Client: The target is 8-oxo-dGTP diphosphatase from the Terrabacteria group, an enzyme that breaks down an oxidised nucleotide. The binder is a nanobody. These are the starting sequences, numbered sequentially along each chain.
Target: MNNKKHIEVVAAVIKKDDKFFCCQRGQKNECAFKWEFPGGKIEPGETREEALKREIKEELDCNIIIEKFITTINYEYNTFLLTMHVYLCHLKDNEPILLEHKASLWCDKDKLETLDFAEADRLLLKFIK
Starting nanobody: EVQLVESGGGLVQPGGSLRLSCVGSGRTLDEISIGWYRQAPGQEPEFLARIRRSGNTRYADSVKGRFTISRDLAKSTVYLQMDYLKPEDTAVYYCNAFRWGLGIDAWGQGTQVTVSS

Predicted structure:
Amino acid sequence: MNNKKHIEVVAAVIKKDDKFFCCQRGQKNECAFKWEFPGGKIEPGETREEALKREIKEELDCNIIIEKFITTINYEYNTFLLTMHVYLCHLKDNEPILLEHKASLWCDKDKLETLDFAEADRLLLKFIK
Amino acid sequence: EVQLVESGGGLVQPGGSLRLSCVGSGRTLDEISIGWYRQAPGQEPEFLARIRRSGNTRYADSVKGRFTISRDLAKSTVYLQMDYLKPEDTAVYYCNAFRWGLGIDAWGQGTQVTVSS
């Protein structure tokens, strides 16, 4: 019988001055206003680094430098299994401009713990130091 | 839940044009990303183009300059205009709705495009 398909995504933990960049989802669904780290799908033929830089440019109109791999998070949705590869990054030049998100915040670690993160993204918080 | 239906495929001669449509239901197009992919028999799926929730577009190098993705939010439809078609463009074309944070990875059933003299 059919196993759930596996989807690979990348996500950026963008750090500046001991603060981390978080984005808030828009409205119009039951997951509206949840917080998340920016990122997206790895397309056929892309490396993880290529996909991450592309996703950040497309979502935030900015460029990042990837510093290191943090962790891989696995999360099960009803129709697929998500594998999220998480990287520590910093801004290369421009400040983020929100092209797809409702809001953003630069949060220190204590503030991160107060935000209503999406379930998959919440799993990653313990790996942020 | 998102449902997608592709249409507009068919037989066309080399150098010709086709416009594919992907009609979505269940969510508005400004909440999801819609991409076009194709797959020939025995081949891995190939990414072609994507239009993001913001309206920004991206194309694979193999089709850049020949294919154009666009959308009509009022009709809940995403289009793929394909110009200067070549025999190597022959494949089943699929649209995909994707937003992983909402648990969405939906595919249409596909539409056949055949480029042949």
How does the starting design sit?

Consultant: All three CDR loops touch the target. In CDR1, binder D30 pairs with target K28. In CDR2, R52 and R58 reach a patch of target glutamates that includes E55, E58, E59 and E100, while R50 pairs with E43. In CDR3, F98 lies against I7 and K41, W100 covers V9, G40, L82 and M84, and L102 meets N29 and C31. Framework residues Y37 and F47 contact E43. These poses, and every binding outcome discussed here, come from a structure prediction model and not from measurement.

Client: Take R52Y+S54P, both in CDR2. What do the old residues do?

Consultant: R52 forms salt bridges with target E55, E58, E59 and E100, though it also sits near the like-charged R54. S54 only grazes L99 and E100. The double mutant is expected to be a much weaker binder, so the starting design remains the template. Neither new side chain is placed with confidence. Probably the neutral tyrosine cannot replace a positive charge among so many acids, but P54 may share the blame, since the swaps come together.

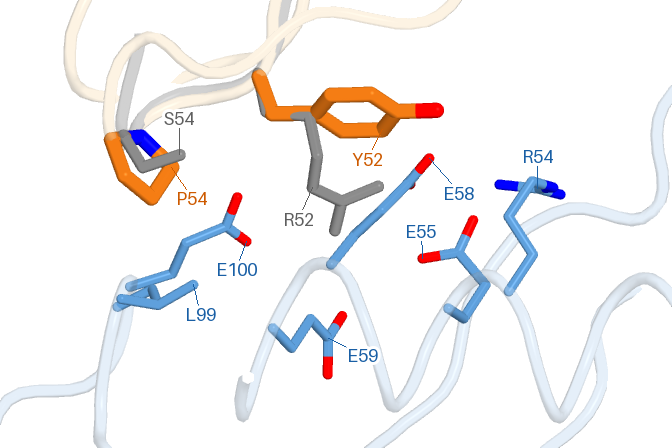
R52Y+S54P laid onto the earlier pose, near target R54, E55, E58, E59, L99 and E100; old side chains gray, new ones orange, target residues blue. Only one of the repeated predictions is pictured each time, with dashes for its possible hydrogen bonds; only those that persist from model to model count as bonds in the text.

Client: What about R27K in CDR1?

Consultant: R27 has only a light contact with target N29. By the score, the mutant is level with the template, which stays. K27 touches N29 just as lightly, and the swap keeps the positive charge, which likely explains why so little changes.

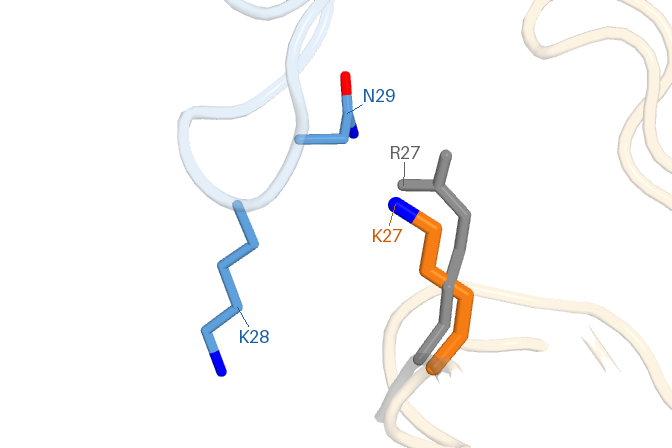
R27K in CDR1, with target K28 and N29.

Client: And R99W in CDR3?

Consultant: R99 sits close to target R25, positive facing positive, with no favorable contact of its own. The mutant is superior by the score and becomes the template. W99 hydrogen-bonds to N29 and packs against it, even though neighboring W100 and G101 lose backbone hydrogen bonds to Y77 and R25. Relief from the like charge is a plausible reason for the gain.

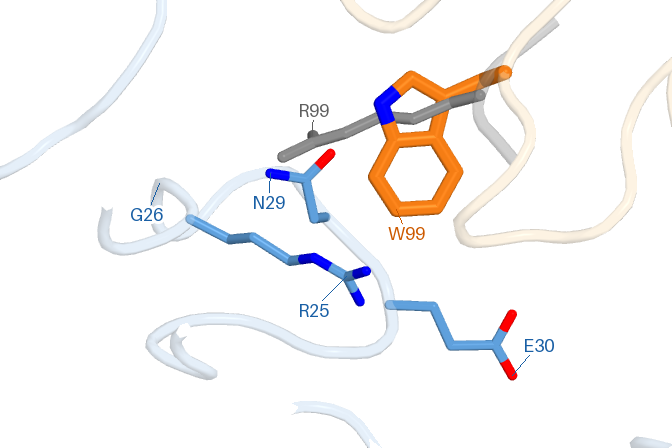
R99W in CDR3, with target R25, G26, N29 and E30.

Client: Next to it is W100. What does W100R do?

Consultant: In this template W100 packs on target V9 and L82. The calculation disfavors the mutant, and the template is kept. Yet R100 looks busy: it forms salt bridges with E36 and D121, hydrogen-bonds to the backbone of F37, and packs on V9, L82 and M84. Elsewhere, R50 loses its packing on K41. The contacts alone do not explain the drop.

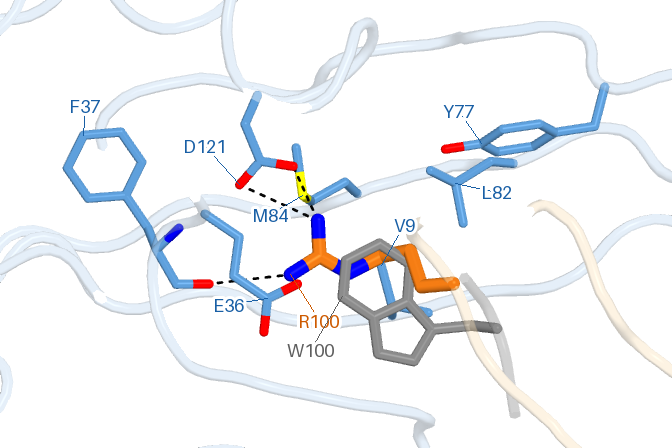
W100R in CDR3, with target V9, E36, F37, Y77, L82, M84 and D121.

Client: How does G101K fare, one position along?

Consultant: G101 makes only slight contact with target R25, C31 and F80. Predicted affinity holds steady with the swap, so the template does not change. K101 gains a salt bridge with E36 but also sits near the like-charged R25, while R27 loses its salt bridge with E30 and W99 its packing on N29. The gains and losses may simply cancel.

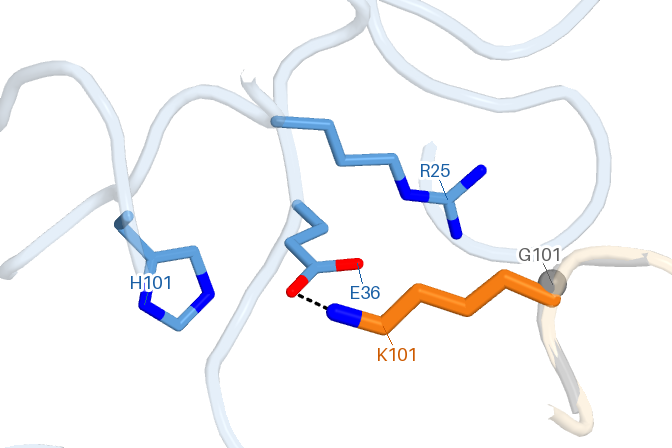
G101K in CDR3, with target R25, E36 and H101.

Client: Back in CDR2, consider S54E.

Consultant: S54 brushes target L99 and E100. The mutant is computed to be unfavorable, and the template stands. E54 now packs on E100, which sets one negative charge against another; that repulsion is the likely cost.

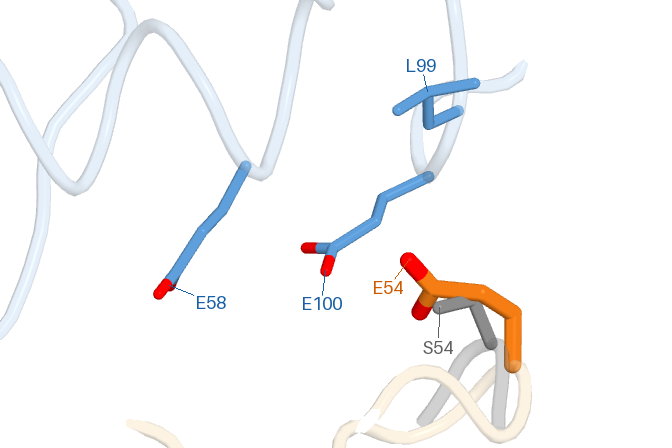
S54E in CDR2, with target E58, L99 and E100.

Client: What happens with its neighbor, in R53N?

Consultant: R53 hydrogen-bonds to target N29 and forms a salt bridge with E100. The score barely separates mutant and template, and the template is retained. N53 still packs on E100, and F98 picks up V9. Presumably the charge at 53 matters little while R52 also pairs with E100.

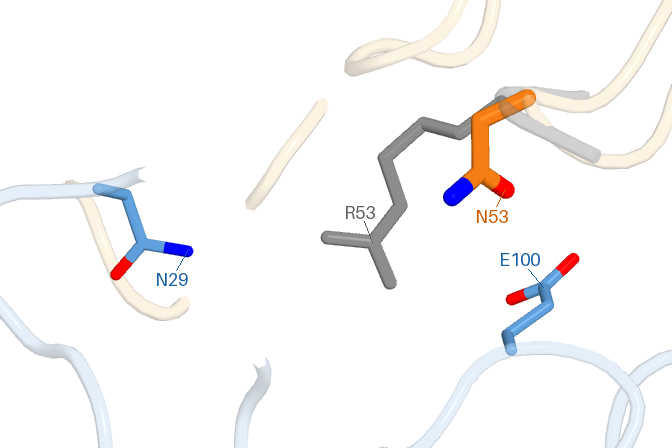
R53N in CDR2, with target N29 and E100.

Client: And S54T?

Consultant: The old serine has the same light touch on target L99 and E100. The mutant is expected to bind about as well as the template, which carries on. T54 packs on E100 without bringing a charge, so a small, uncharged side chain seems to be tolerated here.

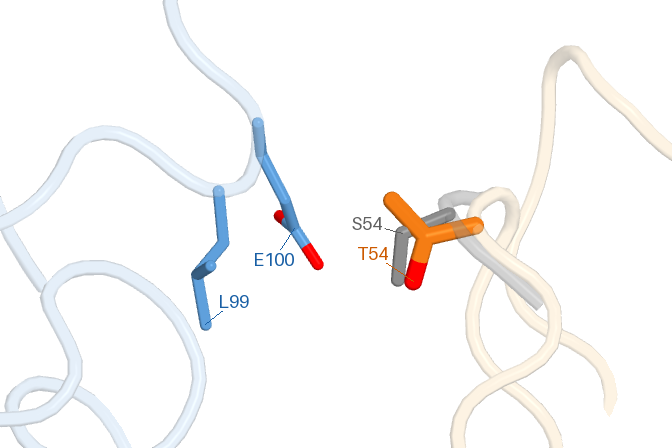
S54T in CDR2, with target L99 and E100.

Client: Now a pair across two loops: R53K+D105Y.

Consultant: R53 contacts target N29 and E100, as before, and D105 in CDR3 packs on I7. Predicted affinity falls sharply, so the template is unchanged. Neither new residue is placed with confidence. K53 keeps its positive charge, which makes the bulkier, uncharged Y105 the likelier culprit, but the pair does not separate the two.

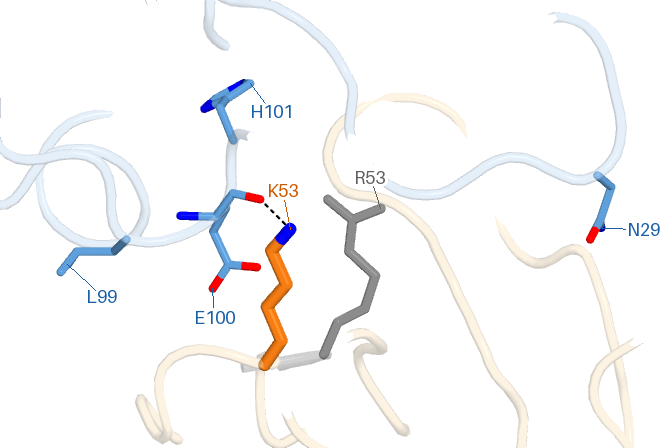
R53K, from the mutant R53K+D105Y, with target N29, L99, E100 and H101.

Client: What if F98 loses its side chain, as in F98G?

Consultant: F98, in CDR3, packs on target I7 and K41. The mutant is inferior by the score and is not carried forward. G98 holds no steady contact, and the whole pose shifts: Y37 comes off P44 and R50 off K41. Losing the aromatic ring probably removes an anchor.

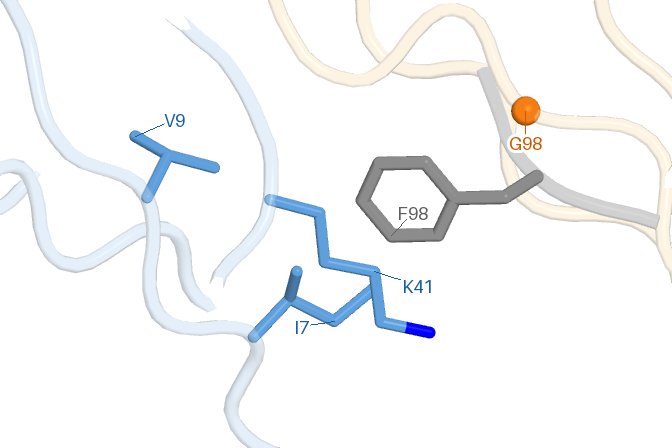
F98G in CDR3, with target I7, V9 and K41.

Client: G103S is a smaller change. What does it do?

Consultant: G103, in CDR3, lightly touches target K5, I7 and F80. The calculation strongly disfavors the mutant, leaving the template in place. S103 packs on Y77, while Y37 loses P44, R50 loses K41 and R58 loses its packing on E58. Those losses point the same way, but they do not clearly account for so large a drop.

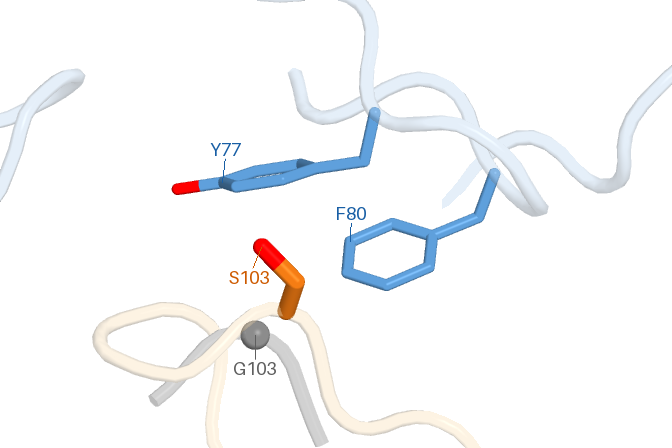
G103S, with the old binder laid onto the new pose, near target Y77 and F80.

Client: And F98W, which swaps one aromatic for a larger one?

Consultant: F98 starts from the same packing on target I7 and K41. The mutant is expected to be a stronger binder, and it becomes the new template. W98 keeps both contacts and adds V9, although R27 loses its salt bridge with E30. The larger aromatic surface likely helps.

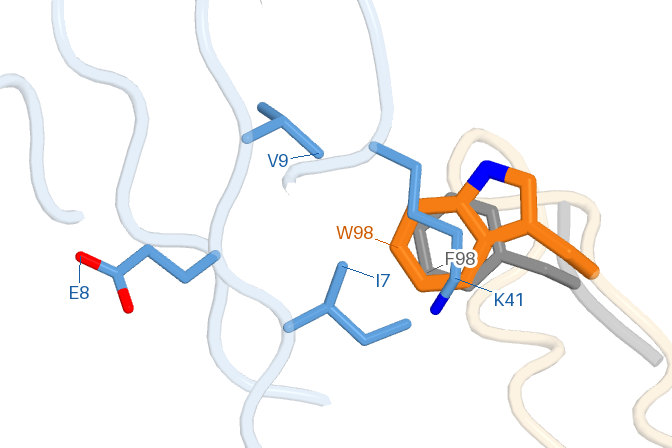
F98W in CDR3, with target I7, E8, V9 and K41.

Client: Does R53N behave differently on this template?

Consultant: Here R53 hydrogen-bonds to the backbone of target E100. The swap leaves predicted affinity about where it was, and the template stays. N53 only skims E100, S54 gains a hydrogen bond to E100, and R52 loses its packing on E58. As before, position 53 seems not to depend on a positive charge.

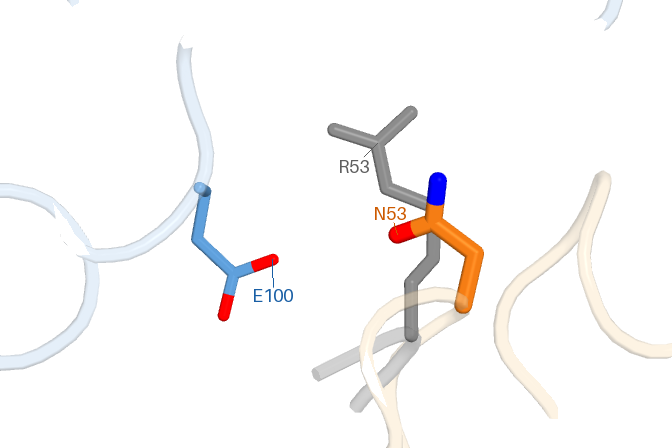
R53N on the W98 template, with target E100.

Client: What of R50S in CDR2?

Consultant: R50 pairs with target E43 and packs on K41, despite the like charge. Mutant and template come out nearly equal, so the template remains. S50 has no steady contact, but Y37 and N96 gain hydrogen bonds to K41, and R27 regains its salt bridge with E30. Removing the arginine also removes its repulsion with K41, which may offset the lost pairing.

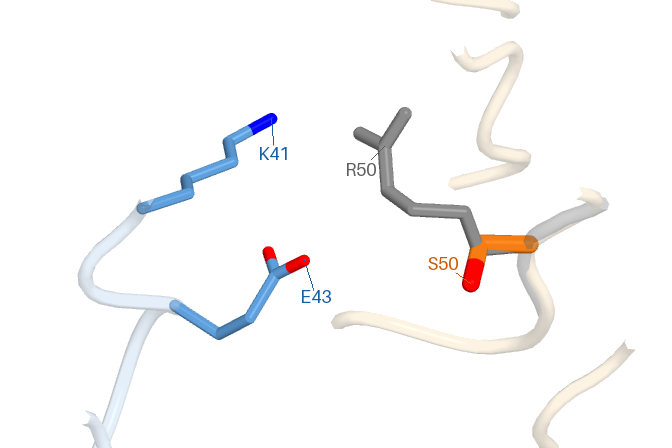
R50S in CDR2, with target K41 and E43.

Client: Then W100V in CDR3?

Consultant: W100 packs on target V9 and L82. The mutant is computed to be highly unfavorable, and the template is kept. V100 packs on Y77, F80 and L82 but loses V9, and D105 loses I7. Valine is probably too small to cover the same ground.

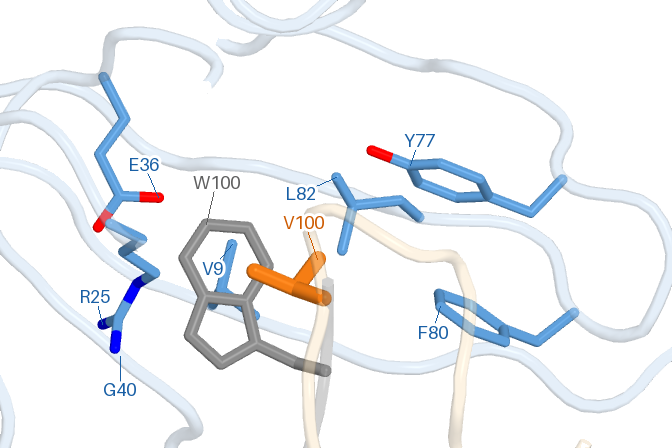
W100V in CDR3, with target V9, R25, E36, G40, Y77, F80 and L82.

Client: And G103Y, a much larger residue at that glycine?

Consultant: G103 offers a backbone hydrogen bond to target K5. The mutant is expected to be a weaker binder, so the template holds. Y103 hydrogen-bonds to R25 and Y77 and packs on both and on F80, while R50 loses K41 and L102 loses C31. New contacts do not rescue the swap, and the contacts do not show why.

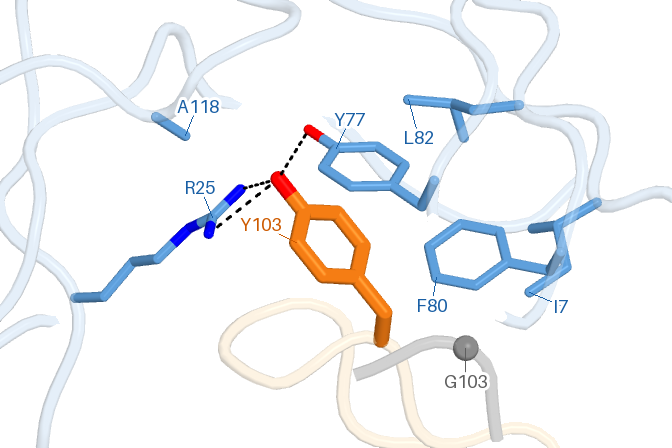
G103Y in CDR3, with target I7, R25, Y77, F80, L82 and A118.

Client: Now W99Y+W100R, made together.

Consultant: W99 packs on target N29, and W100 on V9 and L82. The double mutant is favored by the calculation and becomes the template. Y99 moves to C31. R100 forms salt bridges with E36 and D121, hydrogen-bonds to the backbone of F37 and packs on V9 and E36, although R25 is a like charge nearby. Pairing with two acids plausibly helps, but W100R alone is inferior on an earlier template. Whether Y99, W98 or both make the difference is not isolated.

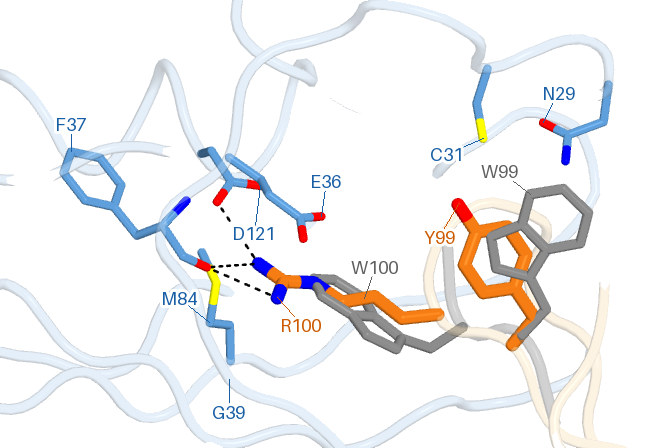
W99Y+W100R in CDR3, with target N29, C31, E36, F37, G39, M84 and D121.

Client: What about R50Y on this template?

Consultant: R50 again pairs with target E43 and packs on K41. The mutant is inferior by a wide margin, and the template stays. Y50 turns to R54 and E58, while R100 loses its salt bridge with D121. Losing E43 cannot be the whole story, because S50 loses it at little cost; the bulky aromatic ring may simply fit poorly.

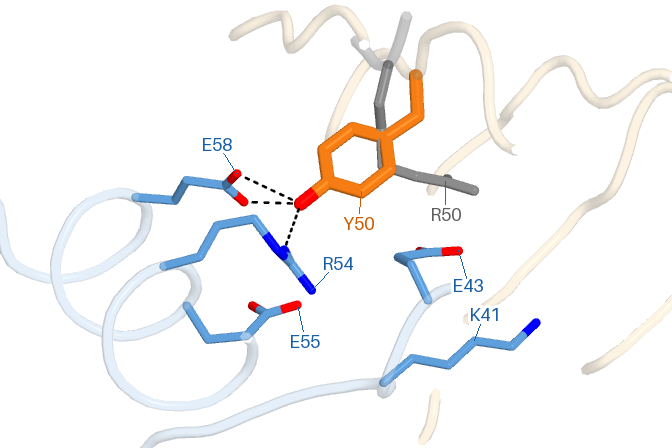
R50Y in CDR2, with target K41, E43, R54, E55 and E58.

Client: Which design is best overall?

Consultant: The one carrying W98, Y99 and R100. It is far superior to the starting design by the score, and its interface is predicted with confidence.
Best design: EVQLVESGGGLVQPGGSLRLSCVGSGRTLDEISIGWYRQAPGQEPEFLARIRRSGNTRYADSVKGRFTISRDLAKSTVYLQMDYLKPEDTAVYYCNAWYRGLGIDAWGQGTQVTVSS

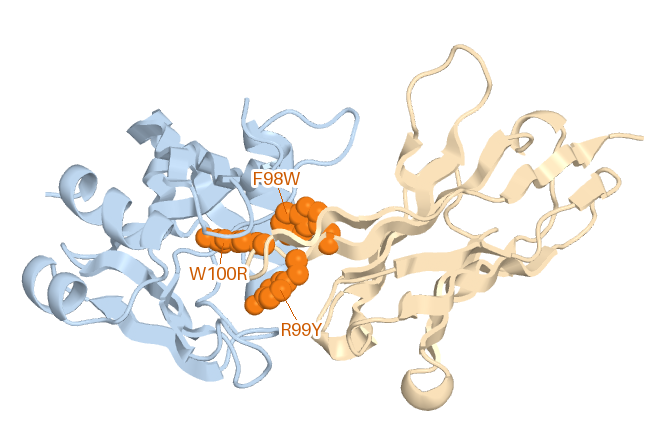
The whole final complex, target pale blue and binder pale orange, with side chains that differ from the start as orange spheres.

Client: So what does this target want from a binder?

Consultant: The predictions favor positive charge in CDR2 facing the target's glutamates. R52 and R58 carry most of that pairing, though R58 is never varied and R52 only alongside S54P. Position 53 accepts asparagine. Position 50 accepts serine but not tyrosine. Position 54 favors something small and uncharged, not glutamate beside target E100.

In CDR3, position 98 wants a large aromatic against I7, V9 and K41: tryptophan beats phenylalanine, and glycine is worse. Position 99 favors an aromatic over arginine near R25. Position 100 depends on its surroundings: tryptophan is better than arginine or valine in the earlier templates, yet arginine works beside W98 and Y99, where it meets E36 and D121. Glycine is best left at 103, since both serine and tyrosine are disfavored. D105 is also safer kept, though its only swap comes paired with R53K. Above all, a new contact is no guarantee of a better predicted binder.